A tryptophan juts from a helix of this bacterial inner membrane protein, with an arginine one turn away and an aspartate beside it. A nanobody was modelled against this mixed aromatic and charged surface.

Target sequence: MSETQNTSPYKGSGQLTREQFLFYEMRTTAKLMVEGLDDGEVTKRIVEDNLFQYPTEKSLASISKACIARLYALGDRDLMTAITTQPMDTAKQICLYAMMKRYRLVWDFMLTVIGEKYRLQEFSFGKKDINIFFMQIQEQDDFVSAWSDSTIKKIRQVLIKILVENGYLDHIKSEHLNPVLLSSVLENGIRNNNDERVLPAFNCFM

Starting nanobody: QVQLQESGGGLVQAGGSLRLSCAASGSDLRLSDMGWYRQAPGKQREFVAISLLWFKAYAGSVKGRFTISRDNAKNTVYLQMNSLEPEDTAVYYCNVGDHTKQYWGQGTQVTVSA

This is the structural model for those sequences.
């Protein structure tokens, strides 16, 4: 294994096969963190009370840790609080932003595919766009190039489901990209954190 | 860990051009996001441009006049600024990073006289 694979920005993105959008889990975890529980206490509460309603303690602990990692990657207490207090559509947008901050592959996909389509006002979308995205990443990164076909296929499905969950697509087979509207709550958080580079992923070009 | 060296600022008349450079050093930066922000006196720092893989984006106020480019072999990002206006007067900051963090240069002054 080359040193380039060990330093790949995509090293953590393989977890997307098991760590999908997780909206309910994110909102539940955020509520506990807002209450002031530390990581261990959050995981303990989720497992002991089965707050995700999963069949095993192992999956409860695993997904709890994934949600905590996303909330740390979000790195904004006001946005984390907004996940717990805002309407579903706004809370989902913040969770998508947290995913982009957690997984480099999601960051790249939402900008270089989705953001680019909005920039060009091109609203057709399909499997070819995702296939081209993976081809381009695999040409530039040995770590992703080494992923199995089944891993790539599963992550493709996860990316499509994220788009459906967030209203970018009406359905998993849809070939039309909806022009989403960025919530002012998330826009303000992005600008306050000097992260305006992300705005094209949310159809915002100011 | 990442060290940024900016150059190319200066004084120019309106309508003129400048080319800013920012050399980045540190670990492997080939997949880094590279970009430019600017800050005029008394104003908040504002986004100017980003280069990420094949993706480039610009603030509306500079679209069509400014061009970002990069030379990955030299770990260097450039900002070509054409048709400069007095409103472009600011300290320009190089920005290098990834989805989680950003590193900033010390800034280079660009002054556009009427």
């Amino acid at each position: 294994m080359s040193e380039t694979q060990n330093t790949s920005p995509y090293k953590g993105s393989g977890q997307l096969t098991r760590e999908q959008f997780l909206f309910y889990e994110m909102r539940t975890t955020a509520k506990l963190m807002v209450e002031g529980l530390d990581d261990g206490e959050v995981t303990k509460r989720i497992v002991e009370d089965n707050l995700f309603q999963y069949p095993t303690e192992k999956s409860l602990a695993s997904i709890s840790k994934a949600c905590i990692a996303r909330l740390y990657a979000l790195g904004d207490r006001d946005l984390m609080t907004a996940i717990t207090t805002q309407p579903m559509d706004t809370a989902k947008q913040i969770c998508l932003y947290a995913m982009m901050k957690r997984y480099r592959l999601v960051w790249d996909f939402m900008l270089t595919v989705i953001g680019e389509k909005y920039r060009l006002q091109e609203f057709s979308f399909g499997k070819k766009d995702i296939n081209i995205f993976f081809m381009q990443i695999q040409e530039q990164d040995d770590f992703v190039s080494a992923w199995s076909d089944s891993t790539i296929k599963k992550i493709r499905q996860v990316l499509i489901k994220i788009l459906v969950e967030n209203g970018y697509l009406d359905h998993i087979k849809s070939e039309h990209l909806n022009p989403v509207l960025l919530s002012s709550v998330l826009e303000n958080g992005i600008r306050n954190n000097n992260d305006e580079r992300v705005l094209p992923a949310f159809n915002c070009f100011m | 860990q990442v060290q940024l060296q900016e150059s190319g600022g200066g004084l120019v008349q309106a309508g003129g051009s400048l080319r800013l450079s920012c050399a980045a050093s540190g670990s492997d930066l080939r997949l880094s996001d590279m970009g430019w922000y600017r800050q005029a006196p008394g104003k908040q720092r504002e986004f100017v441009a980003i280069s990420l893989l094949w993706f480039k984006a610009y603030a509306g106020s500079v679209k069509g006049r400014f061009t970002i480019s990069r030379d990955n072999a030299k770990n260097t990002v450039y900002l070509q600024m054409n048709s400069l206006e007095p409103e472009d007067t600011a300290v320009y900051y190089c920005n290098v990073g990834d989805h989680t963090k950003q590193y900033w240069g010390q800034g280079t002054q660009v002054t556009v006289s009427a």

All structures and effects on binding here are computed, not measured. Each trial made swaps in the baseline, the best nanobody so far, and was compared with it. Numbering runs sequentially along each chain rather than following an antibody scheme.

## Trial 1: R30T + H99G

In the binder's CDR1, R30 grazed target T4 and Q140. In CDR3, H99 lay against target K101, R104 and W107. Together the swaps were predicted to destabilize the complex severely. T30 made no lasting contact, G99 kept only a backbone hydrogen bond to target K101, and binder D98 lost its bond to target R197. Glycine probably left the patch uncovered and loosened the loop.

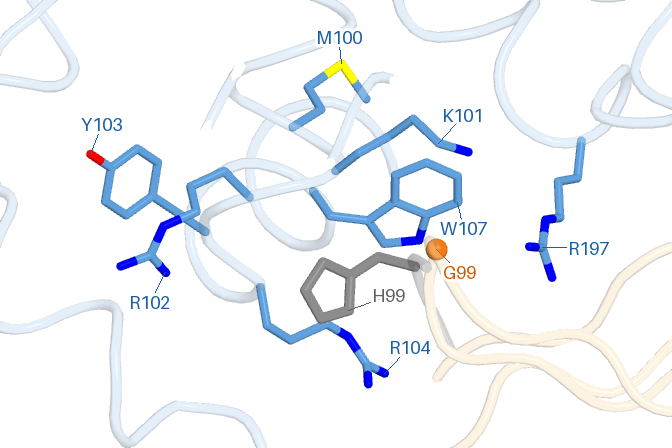
H99G near target K101, R104 and W107, with the old side chain gray, the new one orange and target residues blue. These views use one predicted model apiece and draw its polar contacts as dashes; the description keeps to bonds found in a majority of the models.

## Trial 2: L52F + H99N

Binder L52, in CDR2, rested on target L111 and T112, while H99 covered the patch around target W107. Predicted binding improved, and both swaps entered the baseline. F52 kept leucine's partners, and N99 hydrogen-bonded to the backbone of target M100 and K101. The pose shifted, giving binder R45 a salt bridge to target E196 but costing D33 its bridge to target R197. Fuller hydrophobic packing, the asparagine's bonding or both may explain the gain.

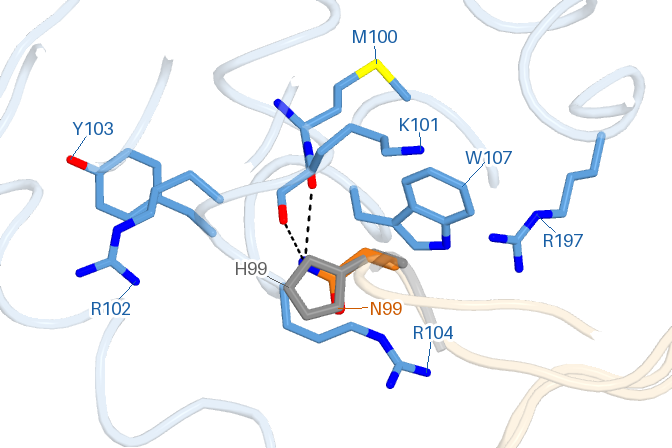
H99N beside target M100, K101, R104 and W107.

## Trial 3: F55Y + N99Q

Binder F55 touched target T112 and E116, and N99 bonded to the target backbone. The pair was computed to be unfavorable. Y55 contacted target L111 and T112, and Q99 added a bond to target R197. However, the pose moved, and binder L31 and D33 lost their hydrogen bonds to target R104 and W107. Those losses apparently outweighed the new bonds.

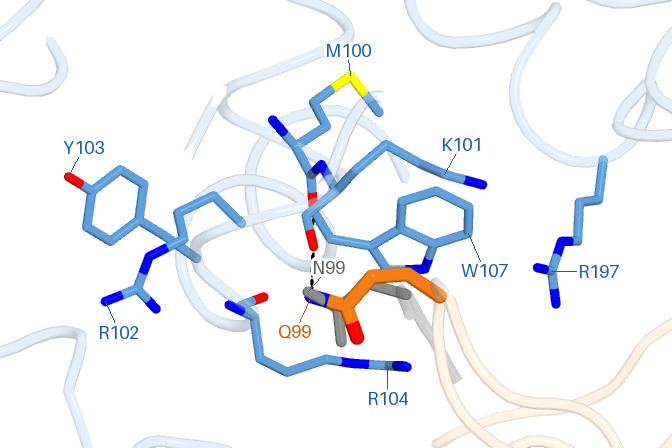
N99Q among target M100, K101, W107 and R197.

## Trial 4: N99W

Binder N99 sat against target K101, R104 and W107 while bonding to the nearby backbone. With tryptophan, predicted affinity was far lower. No reliable pose emerged, suggesting that the bulky indole could not fit where the small amide had.

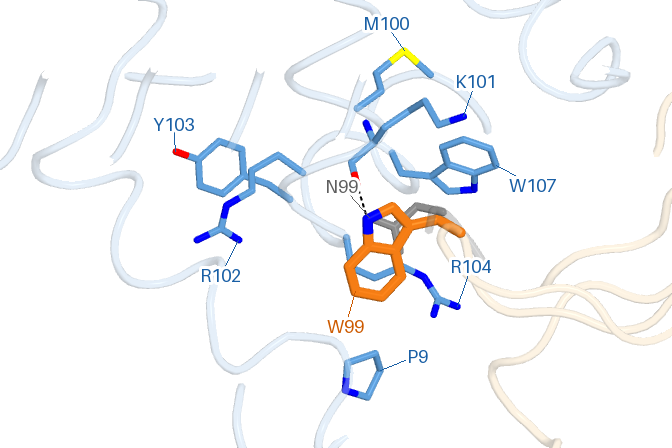
N99W near target K101, R104 and W107.

## Trial 5: W54S + Y58F

In CDR2, binder W54 nestled among target T112, F133, Q136, I137 and Q140, whereas Y58 only brushed target R119. These swaps were predicted to be very harmful. The nanobody could not be placed with confidence. Serine would leave a largely hydrophobic pocket empty, although Y58F may also have contributed.

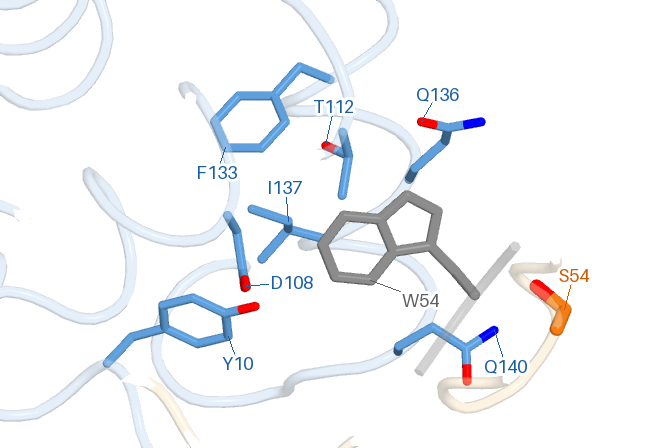
W54S, with the variant laid onto the earlier pose, near target T112, F133 and I137.

## Trial 6: W54F

Binder W54 occupied the pocket lined by target F133 and I137. Phenylalanine was predicted to stabilize the complex and was carried forward. F54 kept most of the same neighbors, trading target Q140 for D108, and binder L53 now reached target R104. The smaller ring probably seated better while still burying nonpolar surface.

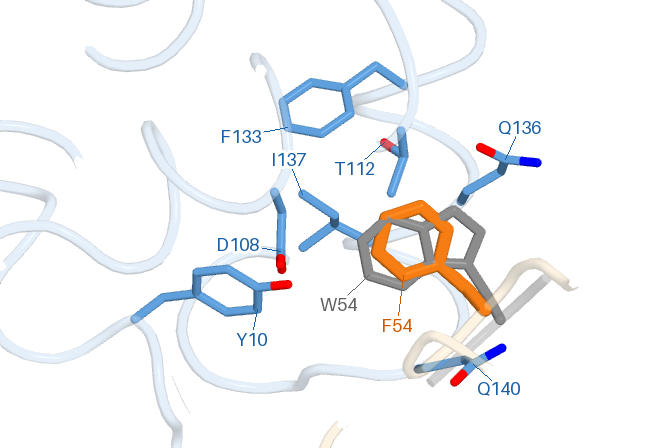
W54F among target D108, T112, F133, Q136 and I137.

## Trial 7: Y58Q + K101R

Binder Y58 and binder K101 made glancing contact with target R119 and R197, respectively. Predicted binding was essentially unchanged, so the baseline stayed. Both replacements remained just as peripheral, which likely explains why their chemistry mattered little.

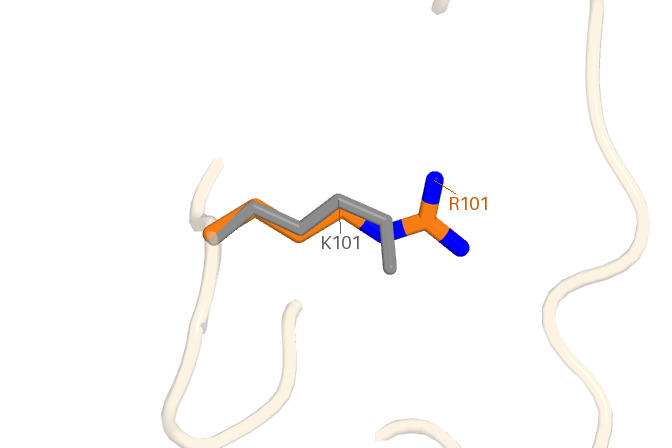
Binder swap K101R, with no target residue close enough to draw.

## Trial 8: F54Q

The ring of binder F54 lay between target T112, F133 and I137. Glutamine was computed to be strongly unfavorable, and no dependable pose was found. A flexible polar amide presumably could not replace a flat hydrophobic face in this pocket.

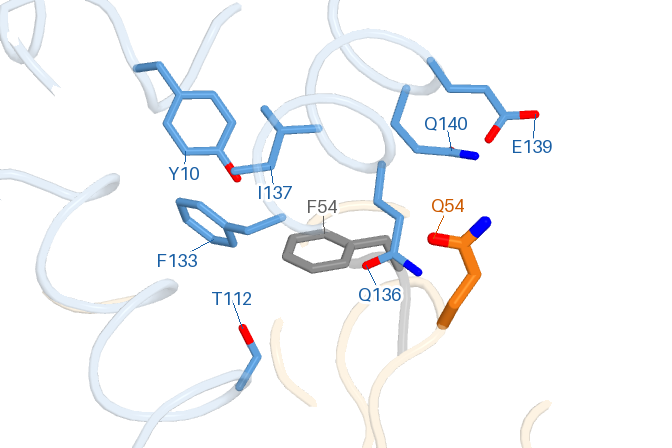
F54Q near target T112, F133, Q136 and I137.

## Trial 9: Y58F + D98A

Binder Y58 skimmed target R119, and D98 in CDR3 made a backbone hydrogen bond with target R197. Predicted binding was sharply reduced. The nanobody adopted a different pose in which neither new residue held a contact. Alanine can still make backbone bonds, so the aspartate may have shaped the loop or complemented the arginine's charge, though its role was not isolated.

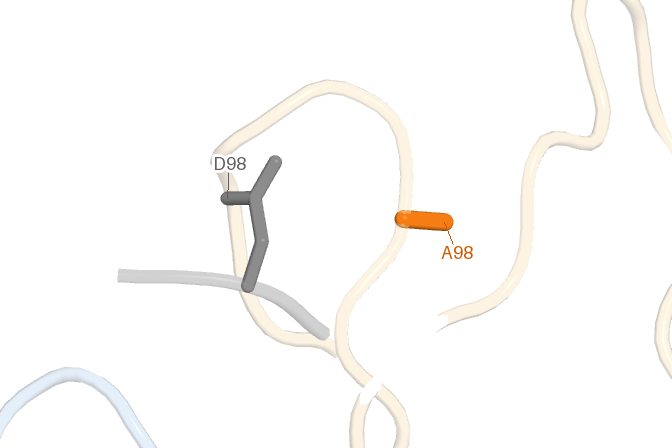
D98A, with the old binder laid onto the new pose and no target residue close enough to draw.

## Trial 10: Y58T + N99T

Binder Y58 lay at the rim near target R119, while N99 bonded to the backbone of target M100 and K101. Predicted affinity was lower with the threonines. T58 stayed marginal, T99 lost the M100 bond, and binder L31 lost its bond to target R104. Despite new contacts elsewhere, threonine's shorter reach at 99 may have weakened the polar network.

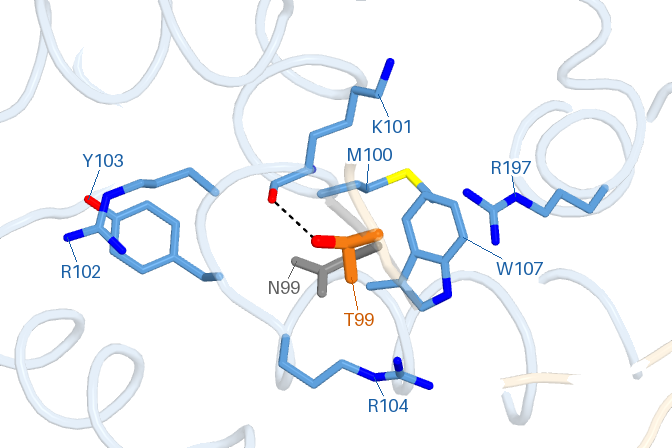
N99T beside target M100, K101, R104 and W107.

## Trial 11: L31F + F55R

Binder L31 touched the target's T7 and P9 and made a backbone bond to its R104. Binder F55 leaned on target E116. The combination was predicted to be helpful and became the baseline. F31 kept leucine's contacts and added target S8. R55 hydrogen-bonded to target Q136 and the T112 backbone, rather than forming a salt bridge with E116. Broader loop coverage and the new bonds were both plausible contributors.

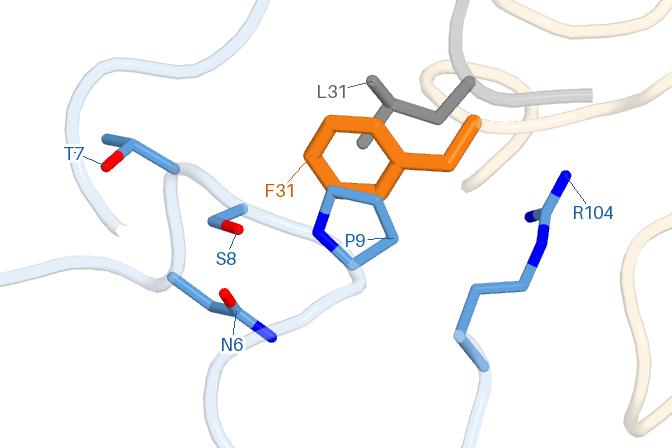
L31F against target T7, S8, P9 and R104.

## Trial 12: D33I + R55F

In CDR1, binder D33 formed a salt bridge with target R104 and a hydrogen bond with W107, though it sat near the like-charged D108. Binder R55 bonded to target T112 and Q136. The swaps were predicted to destabilize the complex. I33 merely rested against R104 and W107, and F55 against T112 and E116. Relieving the charge repulsion apparently did not repay the lost polar bonds.

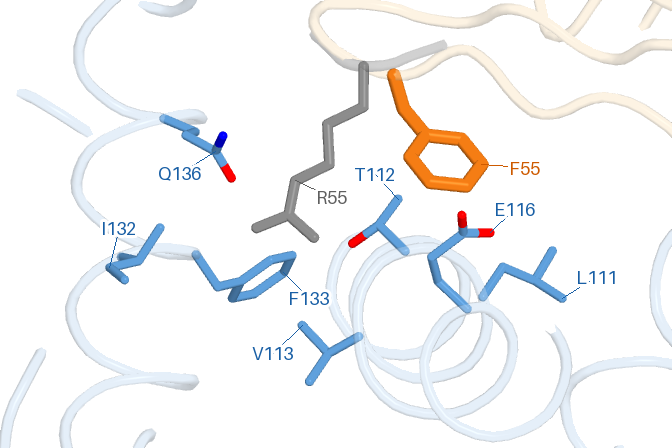
R55F near target T112, E116 and Q136.

## Trial 13: L53T + N99V

Binder L53 pressed against target R104, and N99 bonded to the backbone of target M100 and K101. Predicted binding fell steeply. T53 made only faint contact, while V99 kept its packing partners but lost the hydrogen bonds. Binder Q102 also lost its bond to target N193. Shorter reach at 53 and the missing amide at 99 could each have hurt.

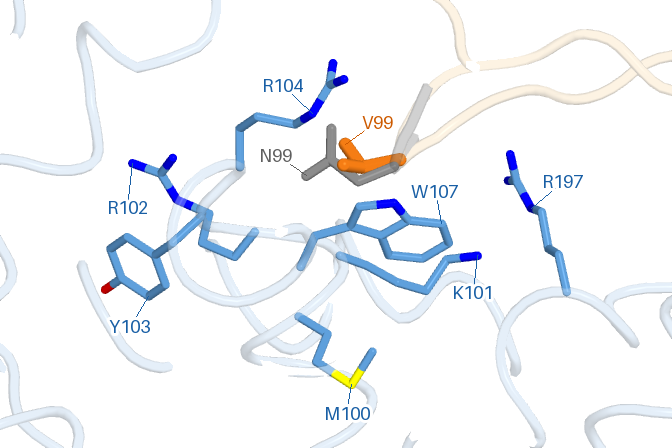
N99V near target M100, K101, R104 and W107.

## Trial 14: D33S + D98G

Binder D33 engaged target R104 and W107, and D98 bonded through the backbone to target R197. Replacing both was computed to be highly unfavorable, leaving no credible pose. Removing negative charge opposite these arginines may have been responsible, perhaps along with glycine's added flexibility.

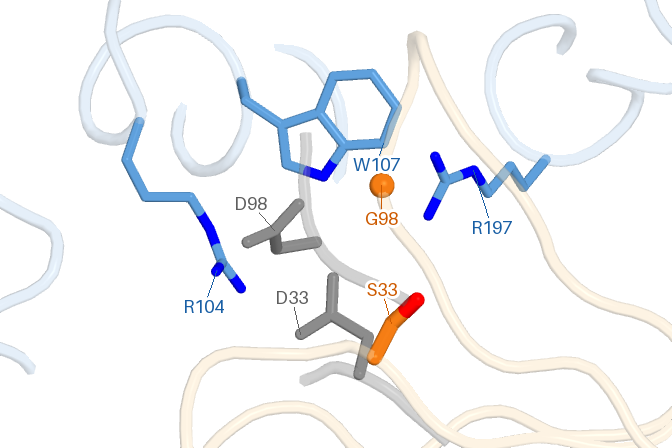
D33S + D98G, with the variant laid onto the earlier pose, near target R104, W107 and R197.

## Trial 15: D33L + F54L

Binder D33 paired with target R104 and W107, while F54 filled the pocket at target F133 and I137. Predicted affinity was much lower. L33 touched W107 without the salt bridge, and L54 contacted only target Q140. Leucine's departure from the pocket suggested that hydrophobicity alone was insufficient there, although the lost charge could also have shifted the fit.

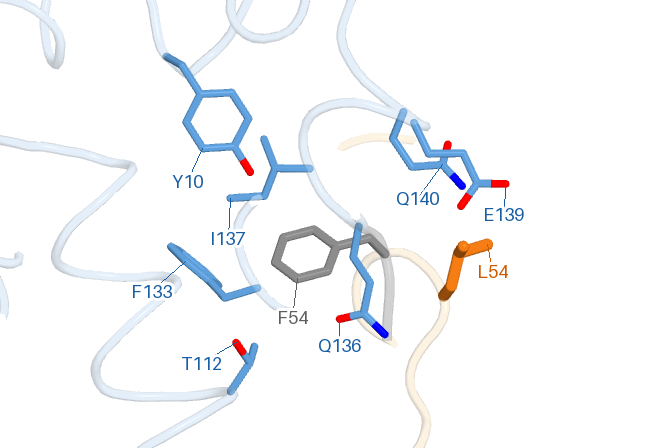
F54L near target F133, I137 and Q140.

## Trial 16: Y58W

Binder Y58 had only a light touch on target R119. Tryptophan was predicted to be harmless but no improvement, and it was not kept. W58 was equally marginal, so its extra surface probably found nothing to bury against.

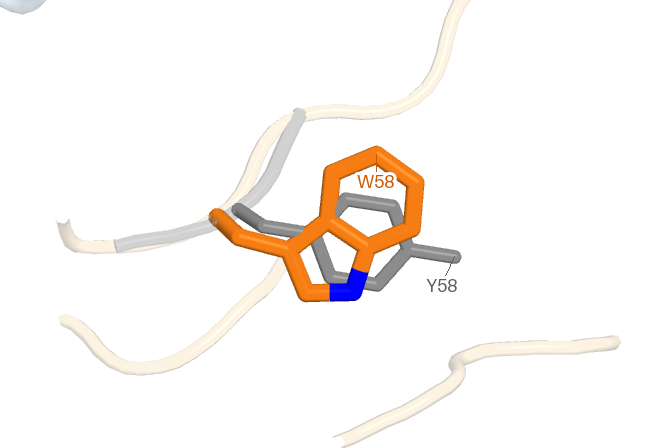
Y58W, with no target residue close enough to draw.

## Trial 17: F54M + N99Y

Binder F54 sat against target F133 and I137, and N99 bonded to the backbone of target M100 and K101. The pair was predicted to be very harmful. M54 touched only target Q136 and Q140. Y99 spread onto target R102 and Y103 and bonded to the P9 backbone instead, while binder D98 lost its bond to target R197. The vacated pocket and a displaced CDR3 likely outweighed the wider contact.

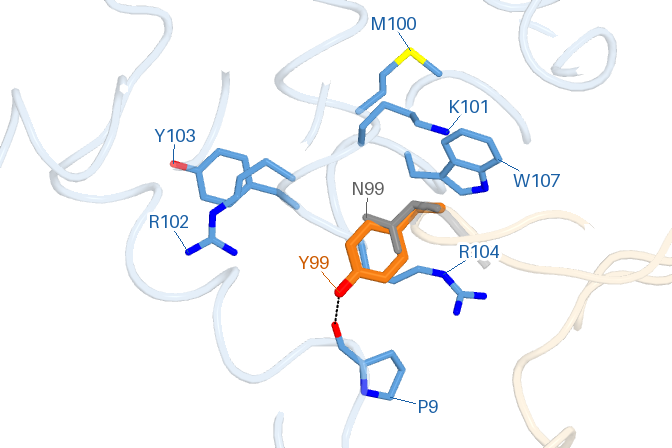
N99Y among target P9, R102, Y103, R104 and W107.

## What the predictions favor

The best design carried L31F + L52F + W54F + F55R + H99N. Its modelled interface was confident, and its predicted binding was far better than the starting nanobody's.

Final nanobody: QVQLQESGGGLVQAGGSLRLSCAASGSDLRFSDMGWYRQAPGKQREFVAISFLFRKAYAGSVKGRFTISRDNAKNTVYLQMNSLEPEDTAVYYCNVGDNTKQYWGQGTQVTVSA

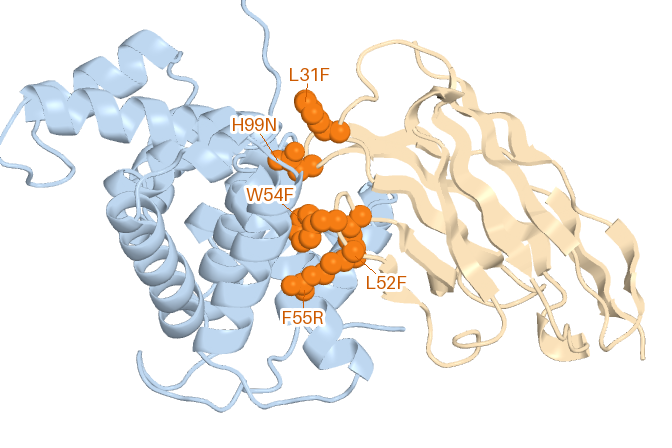
The final complex, with the target pale blue, the binder pale orange and side chains that differ from the start as orange spheres.

The clearest preference was for phenylalanine at binder position 54, in the pocket of target T112, F133 and I137. It outperformed tryptophan and glutamine in single swaps. At 99, the predictions favored asparagine, small enough to lie beside target W107 while bonding to the backbone of M100 and K101.

Paired swaps gave less certain support for phenylalanines at 31 and 52, covering the target's T7 to P9 loop and its L111 and T112, and for arginine at 55, bonding to target T112 and Q136. They also favored keeping binder D33 and L53 against target R104, and D98 near target R197. Binder positions 58 and 101 offered no predicted gain.

The models thus favor fitted aromatic rings supported by precise polar bonds. They argue against polar or aliphatic residues at 54, bulky rings or nonpolar side chains at 99, and removing the aspartates that face the target's arginines.